# Design review: an antibody Fv against a rhodanese domain

A lysine on one of the target's loops sits where the antibody's heavy and light chains meet, and both touch it in the starting design. The target is a rhodanese domain-containing protein from Chloroflexota. The site also includes an acidic stretch near the N-terminus and a helical face with exposed hydrophobic side chains.

Target sequence: MANNYDDDVLPYETIGTDDAKRMVEGGTRIIDVRTTDEWNYGHIAEASLVPIQGIYTFGKALQEQNLPLDEDVIFVCGSGQRSATASEIASLLGFKKVYNLARGMNGWVNRGYPIER

Starting Fv: VH: EVQLLESGGGLVQPGGSLRLSCAASGFKFSRALMSWVRQAPGKGLEWVSSISPGLGLKYYADSVKGRFTISRDNSKNTLYLQMNSLRAEDTAVYYCARQKPLPGGSAGYLGVWGQGTTVTVSS VL: QAVLTQPASLSASPGASASLTCTLRSGINVRYYAIYWYQQKPGSPPQYLLRYNSDSDKQQGSGVPSRFSGSKDASANAGILLISGLQSEDEADYYCMILYVGSMVFGGGTKLTVL

Computed backbone of the complex, before any changes:
């Protein structure tokens, strides 16, 4: 994946629902940044919940998870907007490869993929 | 060729204000995380502030929160630091720095530094 | 207590090795932070040397000699910059840095003298 314009490299990659499903089945870590209420209504079984309650507090909450920086991580929210913010913050914390799930749980449910309550 | 040129340093009284500028060239400025790092005379490096690309998230060291404001003008490829309520301990060389991403898009390192501009806060 | 602690100075002979430490404060585990290293010579801005997180997740700065390397000492809760085959031009200030809570935190720096 060589690109000689390092100034064109985004801090995270946005991925589609089918790619996320395949990656999660392969063991890729996925973090749900929605509220506890949204989580309880239905979530991806493999996900861990780390709510983004505030932009400047999320970084601390994520670092307190003690996650290996050299493992890939997917962020998910309802629509992909909150998780884009989470993805940027994770990149600033030094995670090696960060993914944002486009369309979030809306896309996941629309594809008929499994959820847990 | 990537270049960062700081300007706007000078002598200012305590309580005064000063605005630093950093003119950038040789890279896509709008996609870069930009930082200010300072170094007081004879002292070590102290991160001051960063502004992310895209969302424009602004981060500040506790020592400057509420007094300093980082901003960027992508149409002019220029980074700014507005410094208000200046104190003697703000005396330093202020460096503009650009974060370069690692291969694969992960967070990177401060890979390009300007020459610095000197701010002296003195009565 | 400072987040990152470095010894203020270190001396070593030409041709020898220097091991510069960057100790994280209690409650911050070095295992979960990549350690970035910068060199600064008098009158010049800092220059990036390398980043070390693990043997599979590390990166050498462009043009930085391979005699500069990074590692971690988990028992000491520290990042380490090793400079082997010391040369006179290695005399400089060395800073470690971590990305912490949406910010960048530098150590106080180590002045390396090559005698």
């Amino acid at each position: 994946m060589a690109n000689n314009y390092d100034d064109d490299v985004l801090p995270y990659e946005t991925i589609g629902t089918d790619d996320a499903k395949r990656m999660v089945e392969g063991g890729t870590r996925i973090i749900d940044v929605r509220t506890t209420d949204e989580w309880n209504y239905g979530h991806i079984a493999e996900a861990s919940l780390v709510p983004i309650q505030g932009i400047y507090t999320f970084g601390k909450a994520l670092q307190e998870q003690n996650l290996p920086l050299d493992e890939d991580v997917i962020f998910v929210c309802g629509s992909g907007q909150r998780s884009a913010t989470a993805s940027e913050i994770a990149s600033l914390l030094g995670f090696k490869k960060v993914y944002n799930l486009a369309r979030g749980m809306n896309g996941w449910v629309n594809r008929g993929y499994p959820i847990e309550r | 060729e990537v270049q960062l040129l700081e300007s706007g340093g000078g002598l200012v009284q305590p309580g005064g204000s000063l605005r630093l500028s950093c003119a950038a060239s040789g890279f896509k400025f709008s996609r870069a995380l930009m930082s200010w790092v300072r170094q007081a005379p004879g002292k070590g490096l102290e991160w001051v502030s960063s502004i992310s690309p895209g969302l424009g998230l602004k981060y500040y060291a506790d020592s400057v929160k509420g007094r300093f404001t980082i901003s960027r003008d992508n149409s002019k490829n220029t980074l700014y630091l507005q410094m208000n309520s200046l104190r003697a301990e703000d005396t330093a060389v202020y460096y503009c720095a650009r974060q370069k991403p690692l291969p694969g898009g992960s967070a990177g390192y401060l890979g390009v530094w300007g020459q610095g501009t000197t701010v002296t806060v003195s009565s | 207590q400072a987040v990152l602690t470095q010894p203020a100075s270190l001396s070593a002979s030409p041709g020898a090795s220097a091991s510069l430490t960057c100790t994280l404060r209690s409650g911050i585990n070095v295992r979960y932070y990549a350690i970035y290293w910068y060199q600064q010579k008098p009158g010049s801005p800092p220059q990036y040397l390398l980043r070390y997180n693990s043997d599979s997740d590390k990166q050498q700065g462009s043009g930085v000699p391979s005699r500069f390397s990074g590692s971690k000492d988990a028992s000491a809760n520290a990042g380490i910059l090793l400079i082997s085959g010391l040369q006179s031009e290695d005399e400089a200030d060395y800073y470690c840095m971590i990305l912490y809570v949406g910010s960048m935190v530098f150590g106080g720096g180590t002045k390396l003298t090559v005698l």

Residues are numbered sequentially along each chain, so that lysine is target K96. All structures and binding effects here are computed, and are best read as plausible guesses rather than measurements.

## Round 1: heavy-chain P101R

Heavy-chain P101, in CDR-H3, rests against target V9. I'd call the swap to arginine a big winner for predicted binding, and it enters the working design.

The arginine keeps that contact, hydrogen-bonds to the V9 backbone and reaches target P11. Its length and hydrogen-bond donors, which proline lacks, probably explain the gain, and its charge should suit the acidic target stretch from D6 to D8.

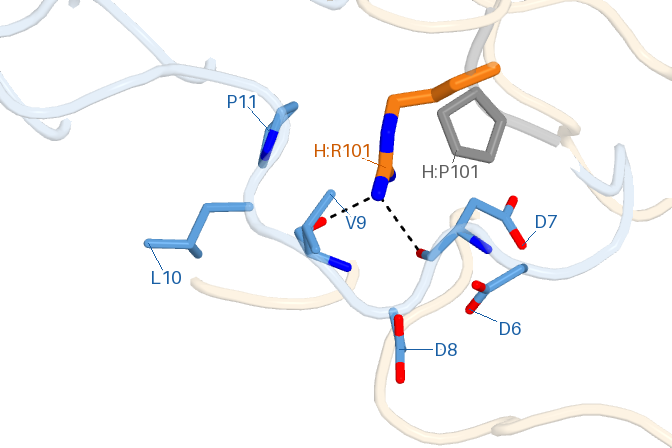
Heavy-chain P101R beside target D6 through P11, with the old side chain gray, the new one orange and target residues blue. In every panel, a dashed line is a polar contact in that particular model; a bond that most other predictions lack is treated as absent in the text.

## Round 2: heavy-chain K28I

In CDR-H1, heavy-chain K28 forms a salt bridge with target D8. Isoleucine here has a neutral influence on modelled binding, so lysine stays.

Isoleucine still touches D8 but cannot pair with its charge, suggesting that the salt bridge contributes little.

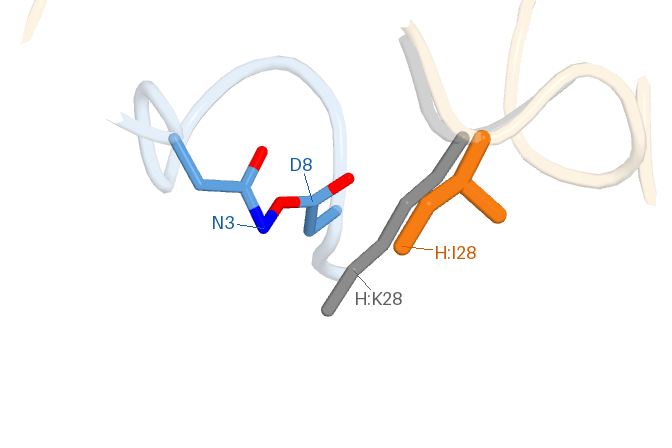
Heavy-chain K28I with target N3 and D8.

## Round 3: heavy-chain R31K

Heavy-chain R31, also in CDR-H1, lies against target D8 and hydrogen-bonds to its backbone. With lysine in place, the target is predicted to be engaged about as well as by the working design, which keeps arginine.

Lysine only grazes D8. Perhaps a nearby positive charge is enough, or the contact matters little.

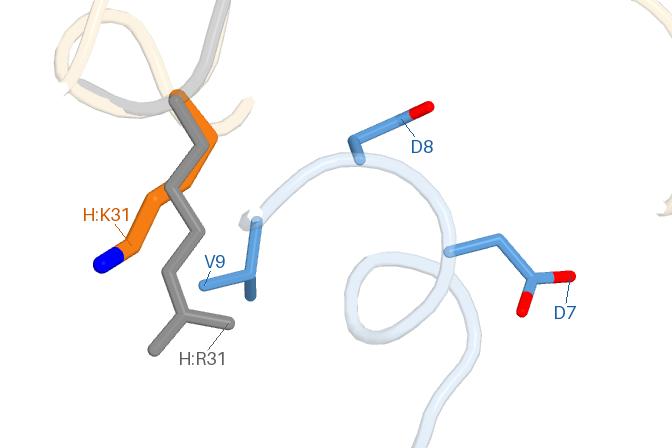
Heavy-chain R31K with target D7, D8 and V9.

## Round 4: heavy-chain G104Y

Heavy-chain G104, in CDR-H3, just brushes target K97. After a swap to tyrosine, the Fv is expected to bind much as before, and glycine stays.

The ring only skims target V9, K96 and K97. Elsewhere, heavy-chain R98 gains a salt bridge to target D6 while heavy-chain R101 loses its bond to V9, among other shifts that may cancel out.

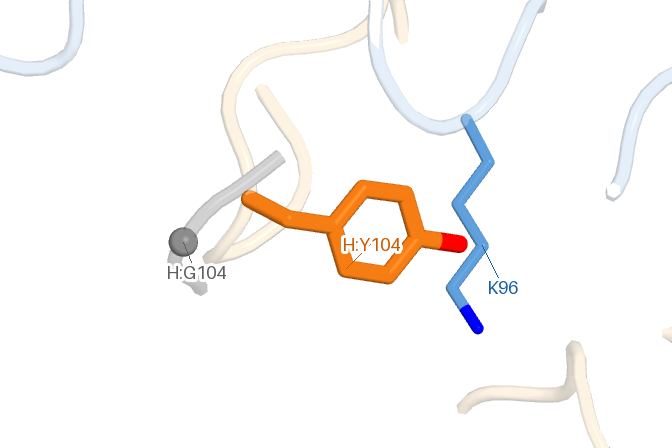
Heavy-chain G104Y with target K96.

## Round 5: heavy-chain G104S

Serine now replaces the same glycine beside target K97. This variant is computed to be about as effective a binder as the working design and is set aside.

The serine hydrogen-bonds to the target K96 backbone, but heavy-chain S106 trades its bonds to target P11, K96 and V98 for bonding to F95. The loop seems to redistribute its grip without tightening it.

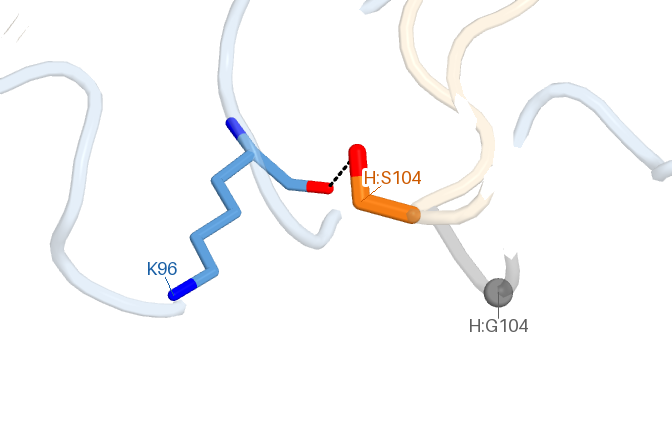
Heavy-chain G104S with target K96.

## Round 6: heavy-chain G105H

The next CDR-H3 residue, heavy-chain G105, makes only glancing contact with target K96 and K97. When histidine is introduced, predicted binding improves, and the swap is carried forward.

The ring settles against K96, apparently taking over a contact from light-chain D57, and heavy-chain S106 gains a hydrogen bond to the K96 backbone. Histidine plausibly gives the lysine's long side chain a surface that glycine cannot offer.

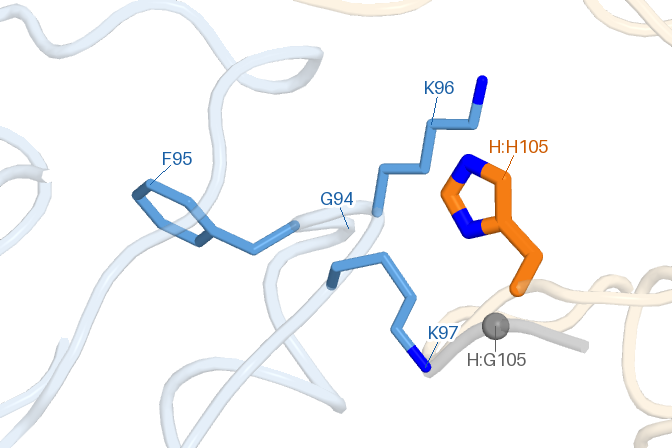
Heavy-chain G105H with target G94 through K97.

## Round 7: heavy-chain R31K

With H105 present, heavy-chain R31 still hydrogen-bonds to the target D8 backbone. I'd call lysine neutral for predicted binding in this setting, and the working design is unchanged.

Lysine loses the bond but lies against target D7 and D8, which may be an even trade.

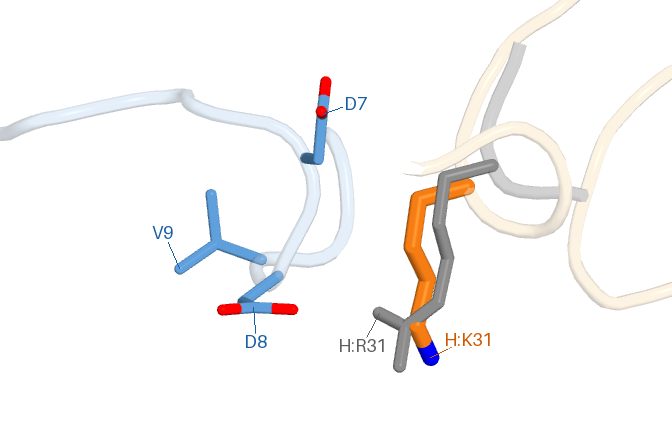
Heavy-chain R31K beside target D7 through V9.

## Round 8: light-chain R51G

Light-chain R51, a framework residue, hydrogen-bonds to the backbone of target G94. Glycine here strongly disfavors modelled binding and is dropped.

It makes no lasting contact with the target, and heavy-chain R101, S106 and A107 lose interactions with target V9, K96 and G94, respectively. The arginine may therefore brace CDR-H3 as well as hold the target directly.

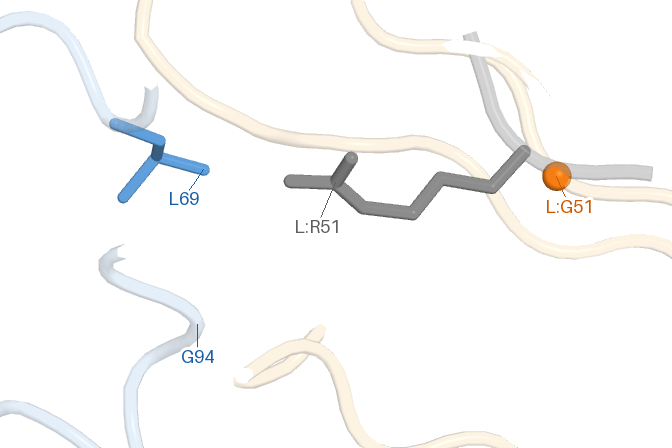
Light-chain R51G with target L69 and G94.

## Round 9: light-chain S54F

In CDR-L2, light-chain S54 hydrogen-bonds to target D70. With phenylalanine in place, predicted engagement is worse than for the working design, so serine stays.

The ring meets D70 without a hydrogen bond, and light-chain S56 loses its backbone bond to target K96. A bulky nonpolar group is probably a poor neighbor for this carboxylate.

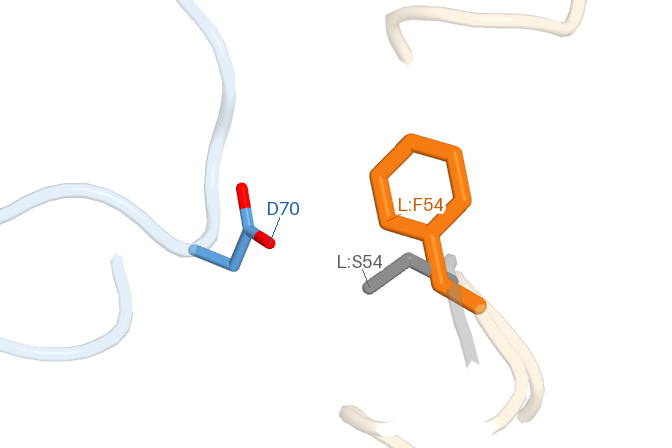
Light-chain S54F with target D70.

## Round 10: light-chain Y32N

Light-chain Y32, in CDR-L1, leans on target N66. After a swap to asparagine, the Fv is expected to bind more loosely, and tyrosine is retained.

Asparagine keeps the contact and adds a hydrogen bond to N66, yet bonds to target D6, D8 and D70 disappear elsewhere. The broad ring may seat the Fv better than a small amide does.

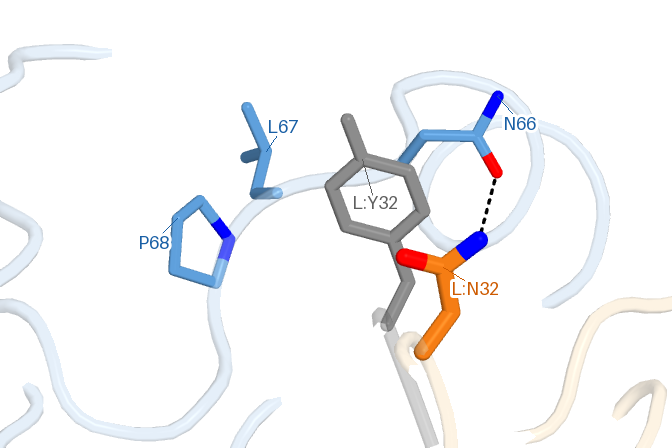
Light-chain Y32N with target N66, L67 and P68.

## Round 11: heavy-chain S106A

Heavy-chain S106, in CDR-H3, touches target S91 and bonds through its hydroxyl to the target backbone at P11 and K96. Its own backbone also pairs with that of K96. The alanine variant is predicted to be about equally effective and is not adopted.

Alanine preserves the S91 contact and the backbone pairing, so the hydroxyl appears dispensable.

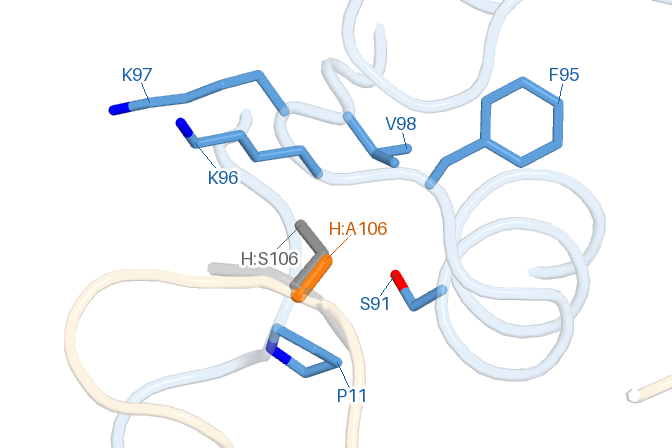
Heavy-chain S106A with target P11, S91 and F95 through V98.

## Round 12: heavy-chain S106D

Aspartate replaces the same serine among target P11, S91 and K96. With this swap introduced, computed binding declines, and serine stays.

The residue now touches target G94 and pairs with the F95 backbone instead, while heavy-chain K28 and R31 lose contacts with target D8. A carboxylate probably sits badly among backbone carbonyls and displaces the loop.

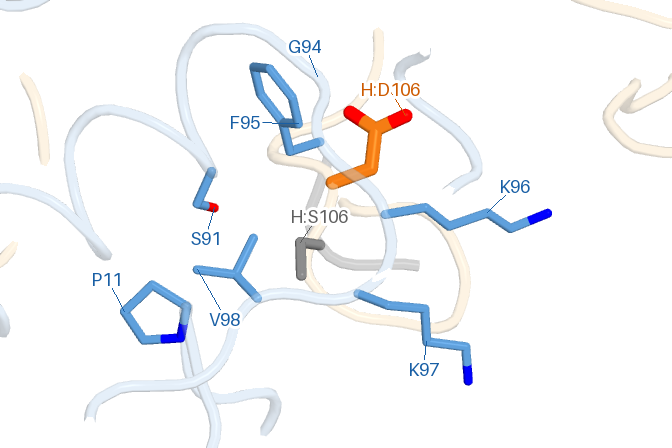
Heavy-chain S106D with target P11, S91 and G94 through V98.

## Round 13: heavy-chain S106N

Here an uncharged amide replaces the hydroxyl bonded to target P11 and K96. I'd call this swap neutral for modelled binding, and it is not carried forward.

Asparagine keeps the K96 backbone pairing and bonds to the target backbone at P11 and V98. Since it is close to aspartate in size, charge is the likelier cause of aspartate's penalty.

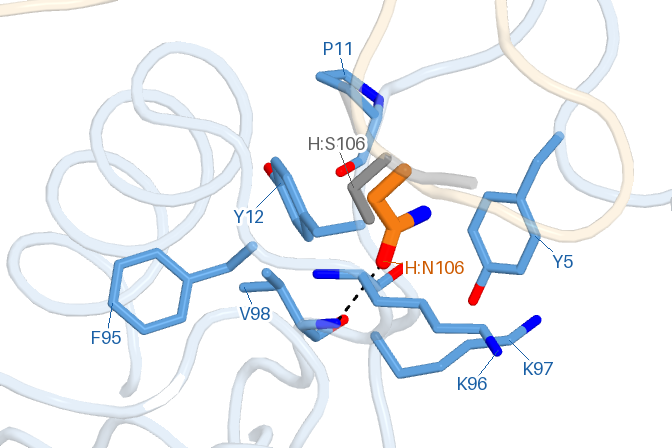
Heavy-chain S106N with target Y5, P11, Y12 and F95 through V98.

## Round 14: light-chain D57R

Light-chain D57, in CDR-L2, sits against target D70. Arginine at this position strongly disfavors predicted binding, so aspartate remains.

Although arginine might seem a natural partner for D70, it also brings its positive charge close to target K96. Light-chain S54 and S56 lose their hydrogen bonds to D70 and K96, respectively. Repulsion and added bulk likely unsettle the loop.

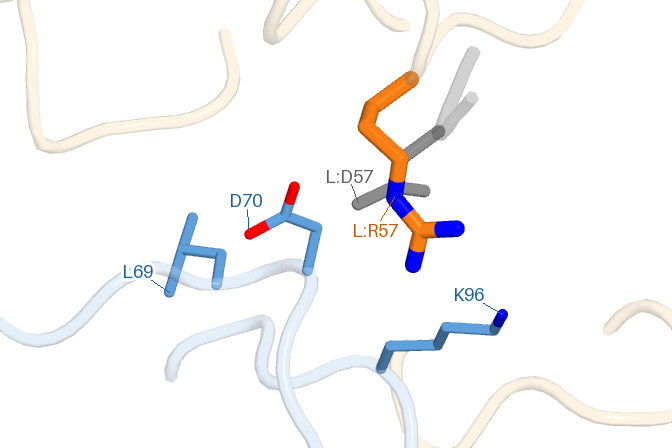
Light-chain D57R with target L69, D70 and K96.

## Round 15: light-chain G102V

Light-chain G102, in CDR-L3, scarcely reaches target Q63 and L93. With valine in place, the target is predicted to be engaged better, and the swap joins the working design.

Valine nestles against target I55 and Y56, and heavy-chain Y60 and K65 also pick up contacts with Y56. Filling space on this hydrophobic face seems to outweigh the loss of CDR-L2 hydrogen bonds to target D70 and K96.

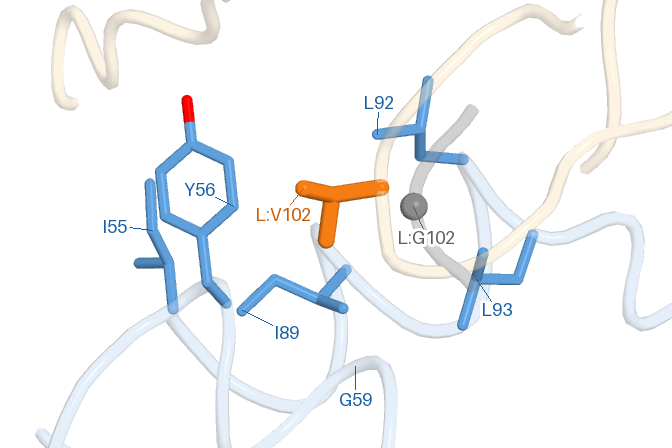
Light-chain G102V with target I55, Y56, G59, I89, L92 and L93.

## Round 16: heavy-chain R31K

In the updated working design, heavy-chain R31 still touches target D8 and bonds to its backbone. After the lysine swap, the Fv is expected to bind as before, and arginine stays.

Lysine keeps the contact without the hydrogen bond, again suggesting that this bond is optional.

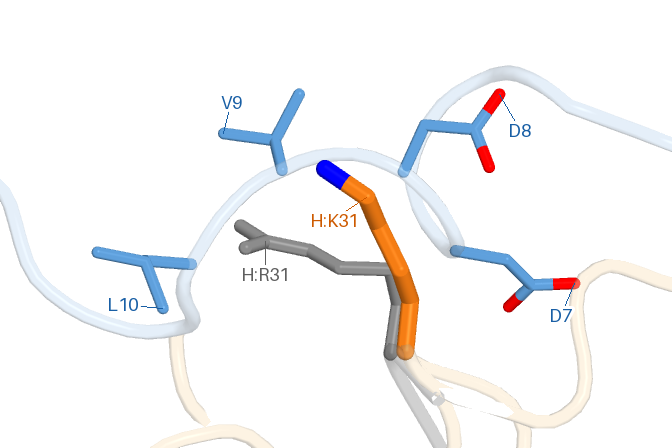
Heavy-chain R31K with target D7 through L10.

## Round 17: heavy-chain S106K

Heavy-chain S106 now bonds to the target backbone at P11, K96 and V98, and touches S91. The lysine variant is computed to be a weaker binder and is dropped.

Lysine keeps the K96 backbone pairing and stretches along target P11 and Y12. The hydroxyl's bonds are gone, however, and light-chain R51 lets go of target G94. Because alanine manages without a hydroxyl, charge or length is the likelier problem.

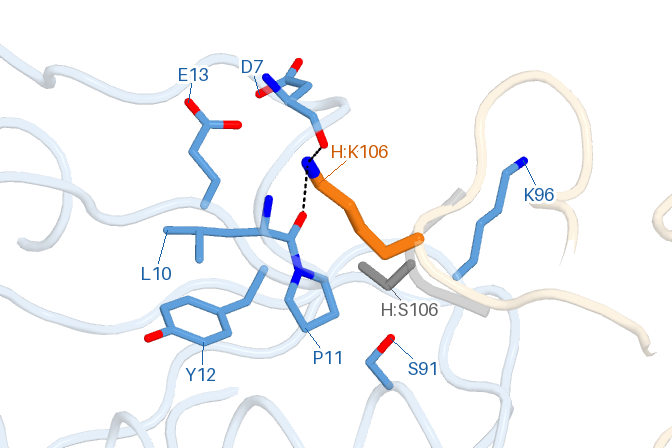
Heavy-chain S106K with target D7, L10 through E13, S91 and K96.

## Heavy-chain P101R and G105H with light-chain G102V

The best design of the series carries these three swaps. It is predicted to bind far better than the starting Fv, and its interface is modelled with confidence.

Final Fv: VH: EVQLLESGGGLVQPGGSLRLSCAASGFKFSRALMSWVRQAPGKGLEWVSSISPGLGLKYYADSVKGRFTISRDNSKNTLYLQMNSLRAEDTAVYYCARQKRLPGHSAGYLGVWGQGTTVTVSS VL: QAVLTQPASLSASPGASASLTCTLRSGINVRYYAIYWYQQKPGSPPQYLLRYNSDSDKQQGSGVPSRFSGSKDASANAGILLISGLQSEDEADYYCMILYVVSMVFGGGTKLTVL

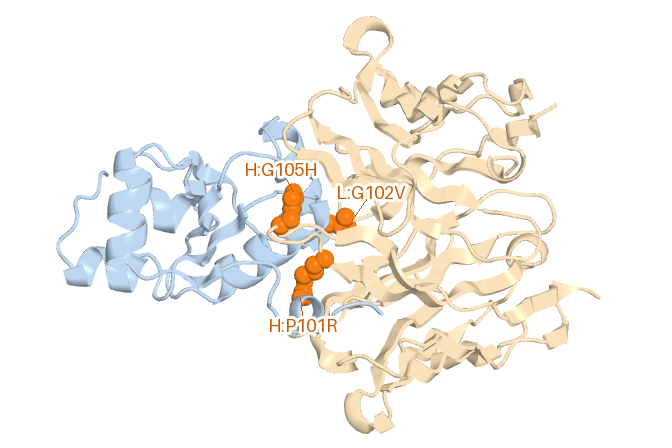
The final complex, with the target pale blue, the Fv pale orange and side chains that differ from the start as orange spheres.

## What this target wants

The predictions favor a long hydrogen-bond donor, arginine, at heavy-chain 101 beside the target's acidic N-terminal stretch, which gives the largest gain. They also favor histidine at heavy-chain 105 against target K96, and a compact hydrophobic side chain at light-chain 102 against target I55 and Y56.

Elsewhere on the light chain, they most strongly favor keeping R51 at the target G94 backbone and D57 near target D70 and K96. The aromatic light-chain Y32 and small, polar light-chain S54 are also preferred. Heavy-chain 106 suits a modest, uncharged residue whose backbone pairs with target K96, while heavy-chain 28, 31 and 104 tolerate the swaps tried.

The predictions argue against a charge of either sign at heavy-chain 106, a positive charge at light-chain 57, hydrophobic bulk at light-chain 54, and trimming the large side chains at light-chain 32 and 51.